Substitutions in a nanobody designed against a Listeria reductase

The target is cytochrome P-450:NADPH-P-450 reductase from Listeria, possibly a single domain of it.

Target sequence: MLDWKGVVLREEALRRAMLASDVSSLDRLLADDFVFVDHFGRKVTKQDDLEAHRQKVFQLHQLDIVAQDKRVVGGNVVTVSEVVLAGVADGESFTDRLVYTRIWRKDAENGWQVTSGQCTRIQ

Starting nanobody: QVQLVESGGGLVQAGGSLRLSCAASGFTRIIIRMGWYRQAPGKEREFVAAINFIFGLTYYADSVKGRFTISRDNAKNTVYLQMNSLKPEDTAVYYCAVRSLNSDGTDEPYDYWGQGTQVTVSS

In silico complex, binder last:
Amino acid sequence: MLDWKGVVLREEALRRAMLASDVSSLDRLLADDFVFVDHFGRKVTKQDDLEAHRQKVFQLHQLDIVAQDKRVVGGNVVTVSEVVLAGVADGESFTDRLVYTRIWRKDAENGWQVTSGQCTRIQ
Amino acid sequence: QVQLVESGGGLVQAGGSLRLSCAASGFTRIIIRMGWYRQAPGKEREFVAAINFIFGLTYYADSVKGRFTISRDNAKNTVYLQMNSLKPEDTAVYYCAVRSLNSDGTDEPYDYWGQGTQVTVSS
């Protein structure tokens, strides 16, 4: 039986790392083969995601999980997290509401890491 | 090799409309923002409109709000600027601008500029 408690802690660690643009923490939380599909349908690699934070493409000051579902699928954990976020990109403030679907895989050395994800924008 | 292909400029009477397009190709890193700047004779280049490719947000200079609309083709790195209710003071060279992640380890994304397309609005 998988320990869902570990994934809950890792989702919170991911939230804090995204909010702080903490590249070191993001590097540990994302699998090396991580792929993300953004709400435009673009594939975003781990390197792209880390570099977007490092190059300060945006800076978040709010990232709140307002609902989260979890289920076990084939030894992995799938999370579906609805979030409200706010920040600055290129000097312009923004707010948004997104749903993130993430697949967490437990790595023997690194613990739970995200292998894949995608988000959908809620209007 | 990076290419920006601008089109849609021309001569139009006041009150008329034009639609600019900019197609971006040859980018190896993700594009994070595309937009338009303009430069009238004897003036500095000024921001017109942009769309953020991370969150899908649009931004407009106050002077064009309600008259201009920026949009993107989700399947392509192409943006459009629909310019309605044109005024003589909109006369300028309009430049496509693209910002993408860098790959050289510097702290900021790269900016790329098109050659510009002339928009002339007659009285």
């Amino acid at each position: 039986m998988l320990d869902w408690k570990g994934v809950v802690l890792r989702e919170e660690a991911l939230r804090r790392a995204m909010l702080a643009s903490d590249v070191s923490s993001l590097d540990r939380l994302l699998a090396d083969d991580f792929v993300f599909v953004d709400h435009f349908g673009r594939k975003v690699t781990k390197q792209d995601d880390l570099e977007a934070h490092r190059q300060k493409v945006f800076q978040l000051h709010q990232l709140d999980i307002v609902a989260q579902d979890k289920r076990v699928v084939g030894g992995n954990v799938v999370t579906v997290s609805e979030v409200v976020l706010a920040g600055v990109a290129d000097g312009e403030s923004f707010t948004d509401r997104l749903v993130y679907t993430r697949i967490w895989r437990k790595d023997a050395e690194n613990g739970w890491q995200v292998t894949s994800g995608q988000c959908t924008r809620i209007q | 090799q990076v290419q920006l292909v601008e089109s849609g400029g021309g001569l139009v009477q006041a009150g008329g409309s034009l639609r600019l397009s900019c197609a971006a190709s040859g980018f190896t890193r993700i594009i994070i923002r595309m937009g338009w700047y303009r430069q009238a004779p004897g003036k500095e280049r000024e921001f017109v409109a942009a769309i953020n490719f991370i969150f899908g947000l649009t931004y407009y200079a106050d002077s064009v709000k309600g008259r201009f609309t920026i949009s993107r083709d989700n399947a392509k790195n192409t943006v459009y600027l629909q310019m309605n209710s044109l005024k003589p003071e909109d006369t300028a060279v309009y430049y496509c601008a693209v910002r993408s992640l860098n790959s050289d380890g510097t702290d900021e994304p790269y900016d790329y500029w098109g050659q510009g397309t002339q928009v002339t609005v007659s009285s």

All structures and outcomes here are computed predictions, and none has been tested experimentally. Residues are numbered sequentially along each chain, not by an antibody scheme.

The site on the target combines a largely helical stretch from Gln47 to Gln55, a hydrophobic patch formed by Val57, Phe58, Leu85 and Phe94, and flanking residues that include Phe40, Arg42 and Asp90. The nanobody lays CDR3 along the helix and CDR2 over the patch, while CDR1 reaches target Arg42, Asp48, Val57 and Asp90. Every substitution is in the nanobody. Each variant is built on and compared with the reference, the best design so far, which is initially the starting sequence.

Leu101Asp, in CDR3, is predicted to destabilize the complex greatly. The leucine rests against target Asp48, Glu51 and Ala52, whereas the variant cannot be placed reliably on the target. A likely reason is that aspartate gives up nonpolar packing and brings a negative charge close to two carboxylates.

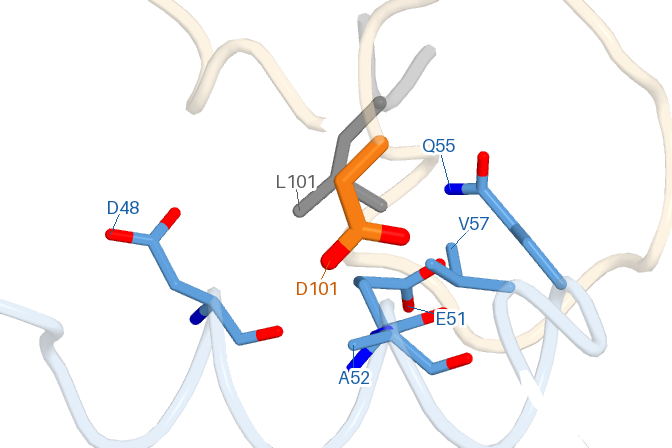
Leu101Asp overlaid on the reference pose, with the old side chain gray, the new one orange and target residues, including Asp48, Glu51 and Ala52, blue. In every panel, a dashed line is a polar contact in that particular model; the discussion ignores those that don't recur across predictions.

For Arg33Gln in CDR1 together with Leu101Ala, the predicted effect is strongly negative. Arg33 forms a salt bridge with target Asp90, which neutral glutamine cannot reproduce, and alanine offers the helix much less surface than leucine. No dependable binding mode emerges, and either substitution or both could be responsible.

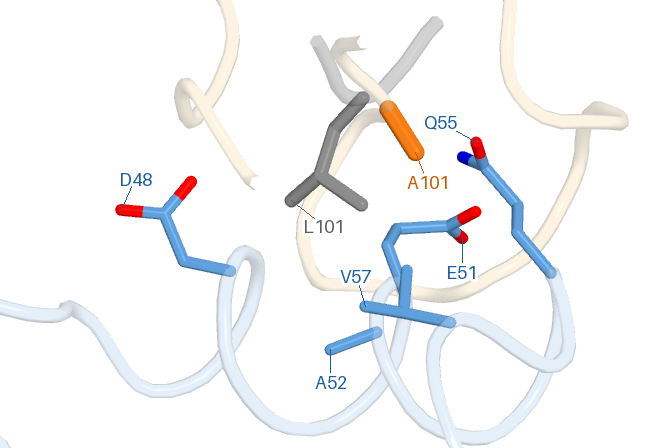
Leu101Ala overlaid on the reference pose, near target Asp48, Glu51 and Ala52.

Ile54Asn, in CDR2, is predicted to destabilize the complex. Isoleucine packs against target Phe58. Asparagine instead hydrogen-bonds to target Arg42, and the nanobody's neighboring Phe53 loses its backbone hydrogen bond to that arginine. The new polar contact apparently does not repay the lost packing and backbone bond.

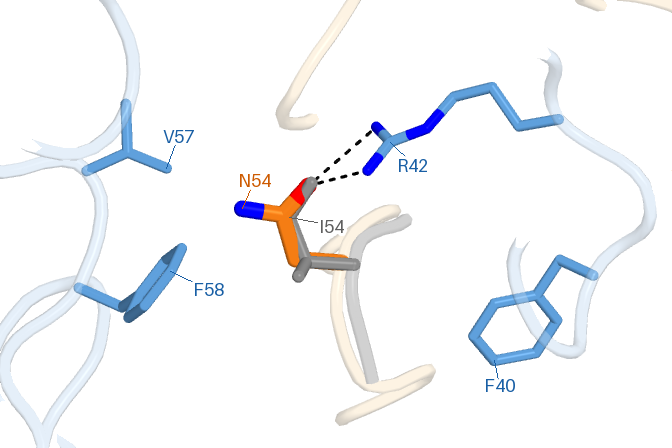
Ile54Asn with target Arg42, Val57 and Phe58.

Gly56Asn, in the same loop, leaves predicted stability about the same. Glycine only grazes target His39, Phe40 and Arg121, while asparagine settles against Phe40. Elsewhere, nanobody Arg29 gains contact with target Gln47 and nanobody Phe55 with target Ala89, but framework Arg72 approaches the like charge of target Arg42. These changes may offset one another, and the substitution is not kept.

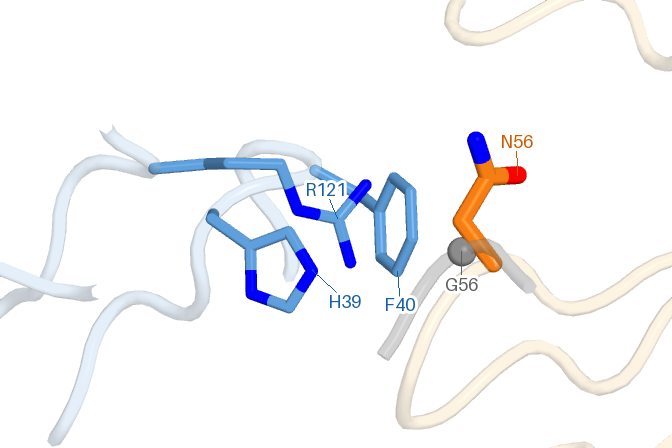
Gly56Asn with target His39, Phe40 and Arg121.

Combining Ile30Val in CDR1 with Tyr59Phe in CDR2 has a negative predicted effect. Position 30 still touches target Asp48 and position 59 still touches target Glu92, so the contacts do not explain the result. One side chain loses a methyl group and the other a hydroxyl, and their effects cannot be separated.

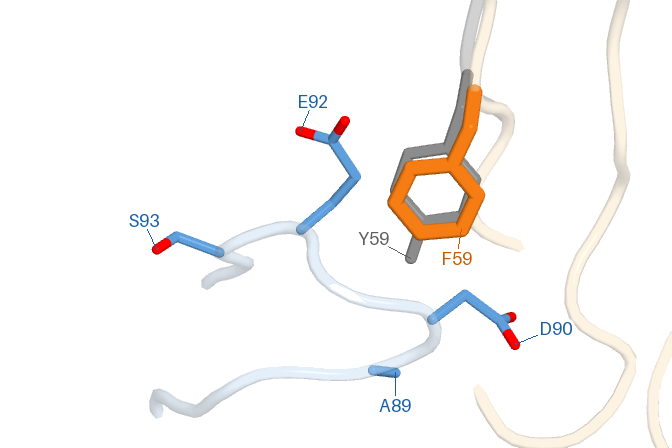
Tyr59Phe with target Ala89, Asp90 and Glu92.

Ile31Glu, in CDR1, is predicted to destabilize the complex. Both residues hydrogen-bond to target Arg42 through the backbone, and glutamate adds no salt bridge to it. Framework Arg72 also comes close to that arginine. Plausibly, the carboxylate pays a desolvation cost without finding a partner: a nearby opposite charge helps little unless the side chain can reach it.

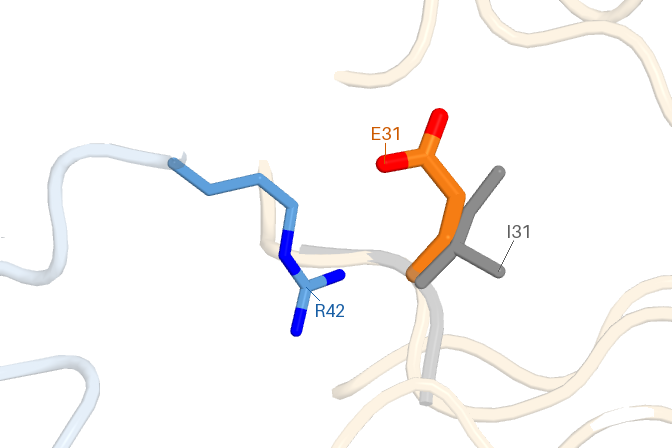
Ile31Glu beside target Arg42.

Thr106Ser, in CDR3, is predicted to stabilize the complex and becomes part of the reference. The backbone hydrogen bond to target Arg54 is present before and after, so no new contact accounts for the gain. Removing threonine's beta branch may let the loop adopt its bound shape more easily.

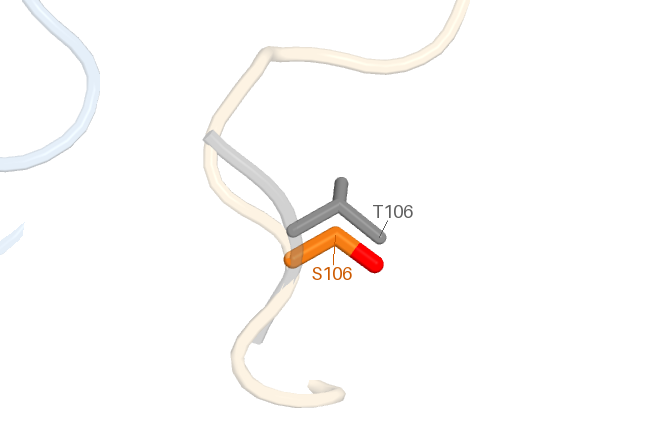
Thr106Ser, with no target residue near enough to be drawn.

With Gly56Ser, the predicted effect is roughly neutral, and the reference stands. Serine turns glycine's glancing contact with target Phe40 into real packing, but nanobody Phe55 loses a backbone hydrogen bond to target Arg121. As with asparagine, reaching that ring brings no net benefit.

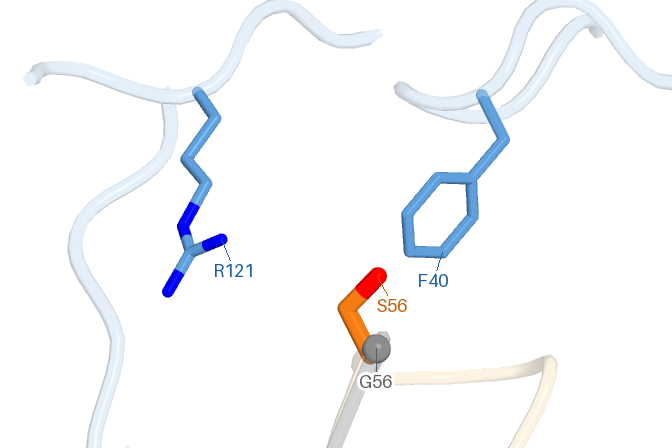
Gly56Ser with target Phe40 and Arg121.

Ile54Asn, now on the Ser106 background, again has a negative predicted effect. Packing against target Phe58 gives way to a hydrogen bond with target Arg42, and nanobody Phe53 loses its backbone bond there. The repeat suggests a local cost that the CDR3 change does not relieve.

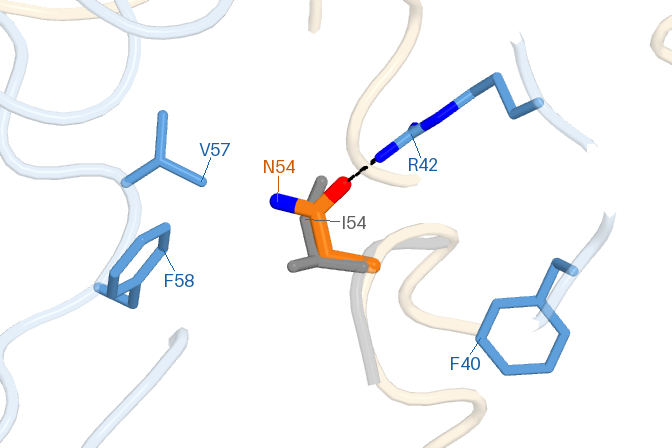
Ile54Asn among target Phe40, Arg42, Val57 and Phe58.

Asn52Ser in CDR2, paired with Asn102Thr in CDR3, is predicted to destabilize the complex severely. In the reference, Asn52 hydrogen-bonds to target Asp90, and Asn102 holds target Gln55 through both backbone and side chain. The variant has no trustworthy bound arrangement. A shorter serine might fall short of its partner, or a branched threonine might distort CDR3, but neither is tested alone.

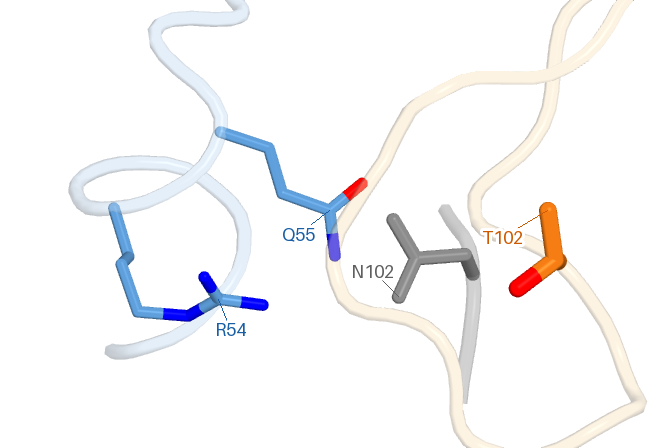
Asn102Thr overlaid on the reference pose, near target Arg54 and Gln55.

The predicted effect of Phe53Asn, in CDR2, is negative. The backbone hydrogen bond to target Arg42 survives, yet nanobody Tyr59 loses both its hydrogen bond to the backbone of target Ala89 and its packing against target Asp90. The aromatic ring may therefore help position the rest of CDR2.

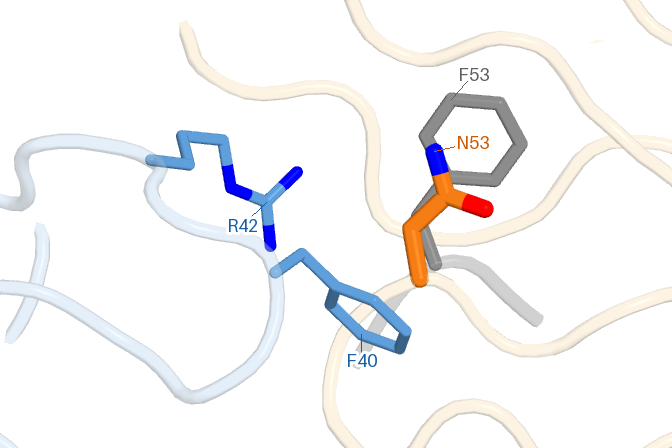
Phe53Asn with target Phe40 and Arg42.

Ile30Leu with Asn102Ser is predicted to stabilize the complex, and both are carried forward. Position 30 shifts its packing from target Asp48 to target Arg42 and Val44, while serine preserves the backbone and side-chain hydrogen bonds to target Gln55. Leucine may fit the strand surface better, and a small hydroxyl side chain can evidently replace the amide, though the gain belongs to the pair.

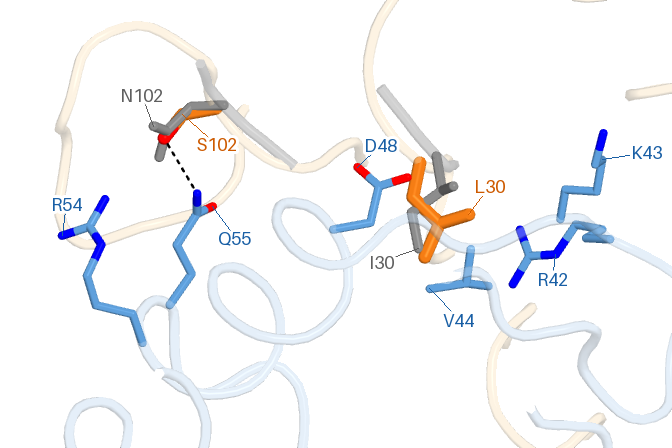
Ile30Leu and Asn102Ser with target Arg42, Val44, Asp48 and Gln55.

Ile54Ser has a negative predicted effect. In this reference the isoleucine lies against target Val57 and Phe58, whereas serine merely brushes target His39, Phe40, Arg42 and Val57. Taken with the asparagine variants, this suggests that the position needs nonpolar bulk to cover the patch.

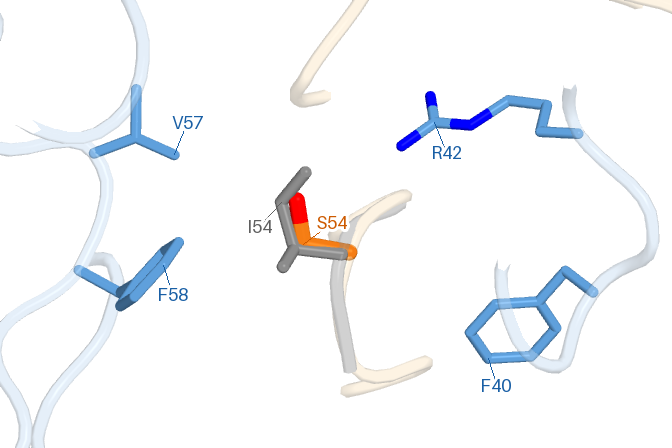
Ile54Ser with target Phe40, Arg42, Val57 and Phe58.

Gly56Arg is predicted to stabilize the complex and joins the reference. Where glycine hardly meets target Phe40, arginine packs against both that ring and target Arg121. The gain comes despite the neighboring positive charges and the loss of hydrogen bonds from nanobody Asn52 and Tyr59 to target Asp90. Arginine's long chain and flat guanidinium can stack on aromatic rings and even on other arginines. That extra reach may distinguish it from asparagine and serine, which pack only against the ring.

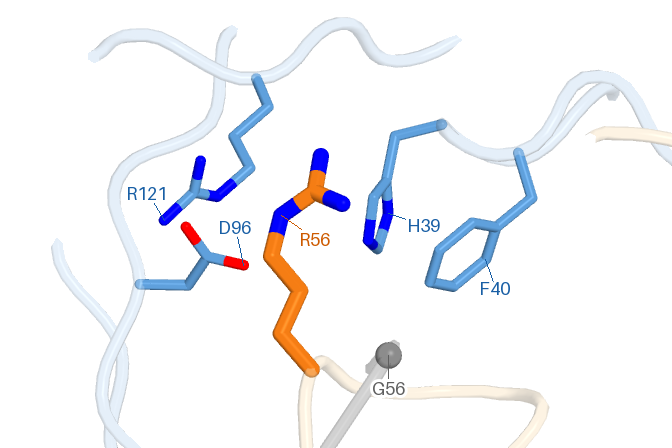
Gly56Arg with target His39, Phe40, Asp96 and Arg121.

For Ile54Ser plus Phe55Gly, the predicted effect is strongly negative. In the reference both residues touch target Phe58, and Phe55 also covers target Leu85 and Phe94. Without them the nanobody finds no convincing placement, probably because much of its hydrophobic contact is gone. Ile54Ser alone costs less on the preceding reference, which suggests an added penalty from losing the ring or from glycine's flexibility.

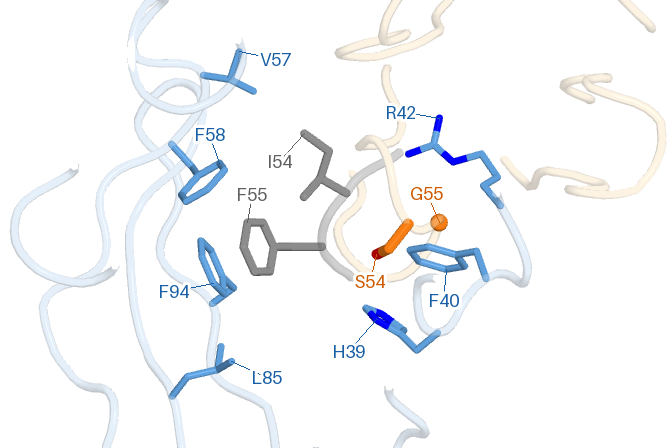
Ile54Ser and Phe55Gly overlaid on the reference pose, near target Phe58, Leu85 and Phe94.

Leu101Phe is predicted to destabilize the complex greatly. Leucine contacts target Asp48, Glu51, Ala52 and Gln55, of which phenylalanine retains only Glu51 and Ala52. The nanobody also loses the Arg99 salt bridge to target Asp90, the Ser102 backbone bond to target Gln55 and the Leu30 packing on target Arg42, while its Asp107 approaches the like charge of target Glu51. New hydrogen bonds from the Leu30 backbone to target Asp48 and from Tyr59 to target Asp90 do not compensate. The ring seems too bulky for this spot, displacing contacts well beyond it.

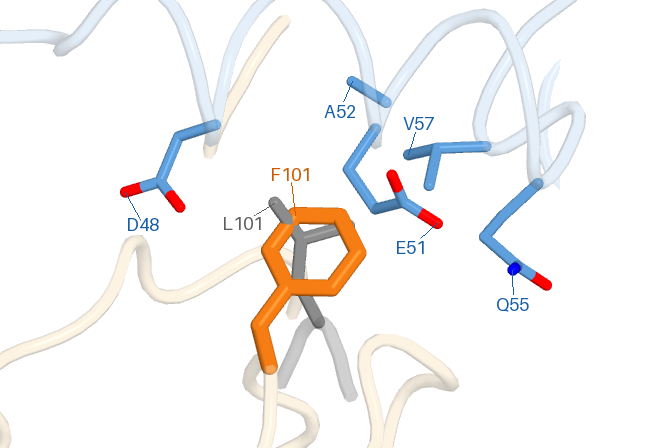
Leu101Phe with target Asp48, Glu51, Ala52 and Gln55.

Pro109Ser, in CDR3, has a large negative predicted effect. Proline rests on target Gln55, but serine makes no lasting contact with the target. That glutamine also loses packing from nanobody Leu101 and a hydrogen bond from nanobody Ser102, and the Ser106 backbone releases target Arg54. Although nanobody Leu30 gains contact with target Val44, the losses along CDR3 suggest that proline's rigid ring organizes the loop.

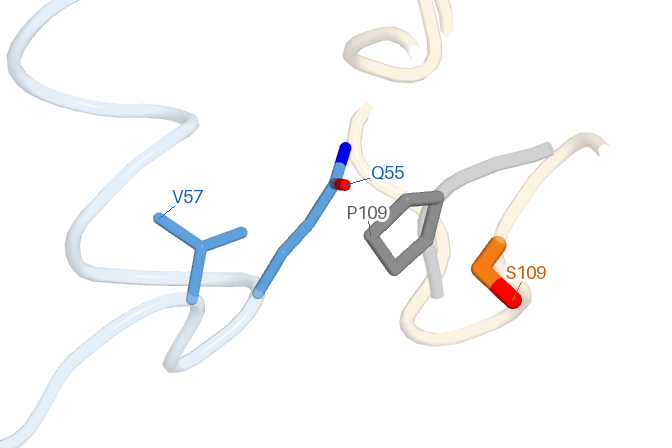
Pro109Ser with target Gln55 and Val57.

The best design overall carries Ile30Leu, Gly56Arg, Asn102Ser and Thr106Ser. Its interface is modelled with confidence, and together the substitutions are predicted to stabilize the complex greatly relative to the start.

Final nanobody: QVQLVESGGGLVQAGGSLRLSCAASGFTRLIIRMGWYRQAPGKEREFVAAINFIFRLTYYADSVKGRFTISRDNAKNTVYLQMNSLKPEDTAVYYCAVRSLSSDGSDEPYDYWGQGTQVTVSS

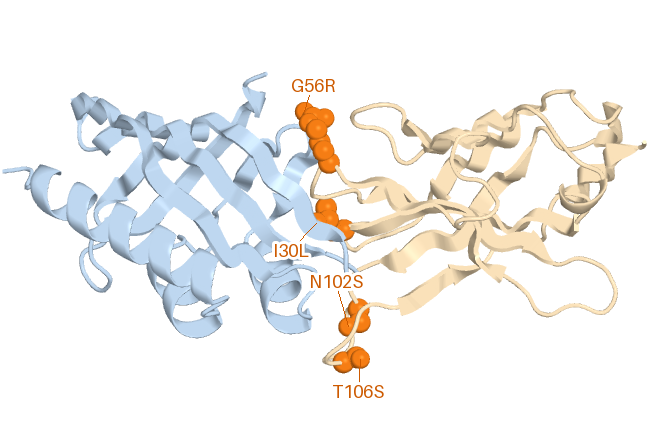
The final complex, with the target pale blue, the nanobody pale orange and the side chains that differ from the start as orange spheres.

Against this target, the predictions favor a binder with well-fitted nonpolar side chains on both the patch and the helix. In CDR2, Ile54 and Phe55 cover target Phe58, Leu85 and Phe94, with Phe53 apparently supporting the loop and a long arginine at 56 reaching target Phe40 and Arg121. In CDR3, they favor a leucine-sized side chain at 101, proline at 109 and small, unbranched serines at 102 and 106, which keep the hydrogen bonds to target Gln55 and Arg54. The evidence for Ser102 is shared with Leu30.

Around these positions, the final model retains salt bridges from Arg33 and Arg99 to target Asp90, from Arg29 to target Asp48 and from Asp107 to target Arg54, though no variant isolates their worth. The predictions argue against small polar residues at 53 and 54, stripping the side chains from 54 and 55 together, acidic residues at 31 and 101, an aromatic ring at 101 and trading the proline at 109 for a flexible serine.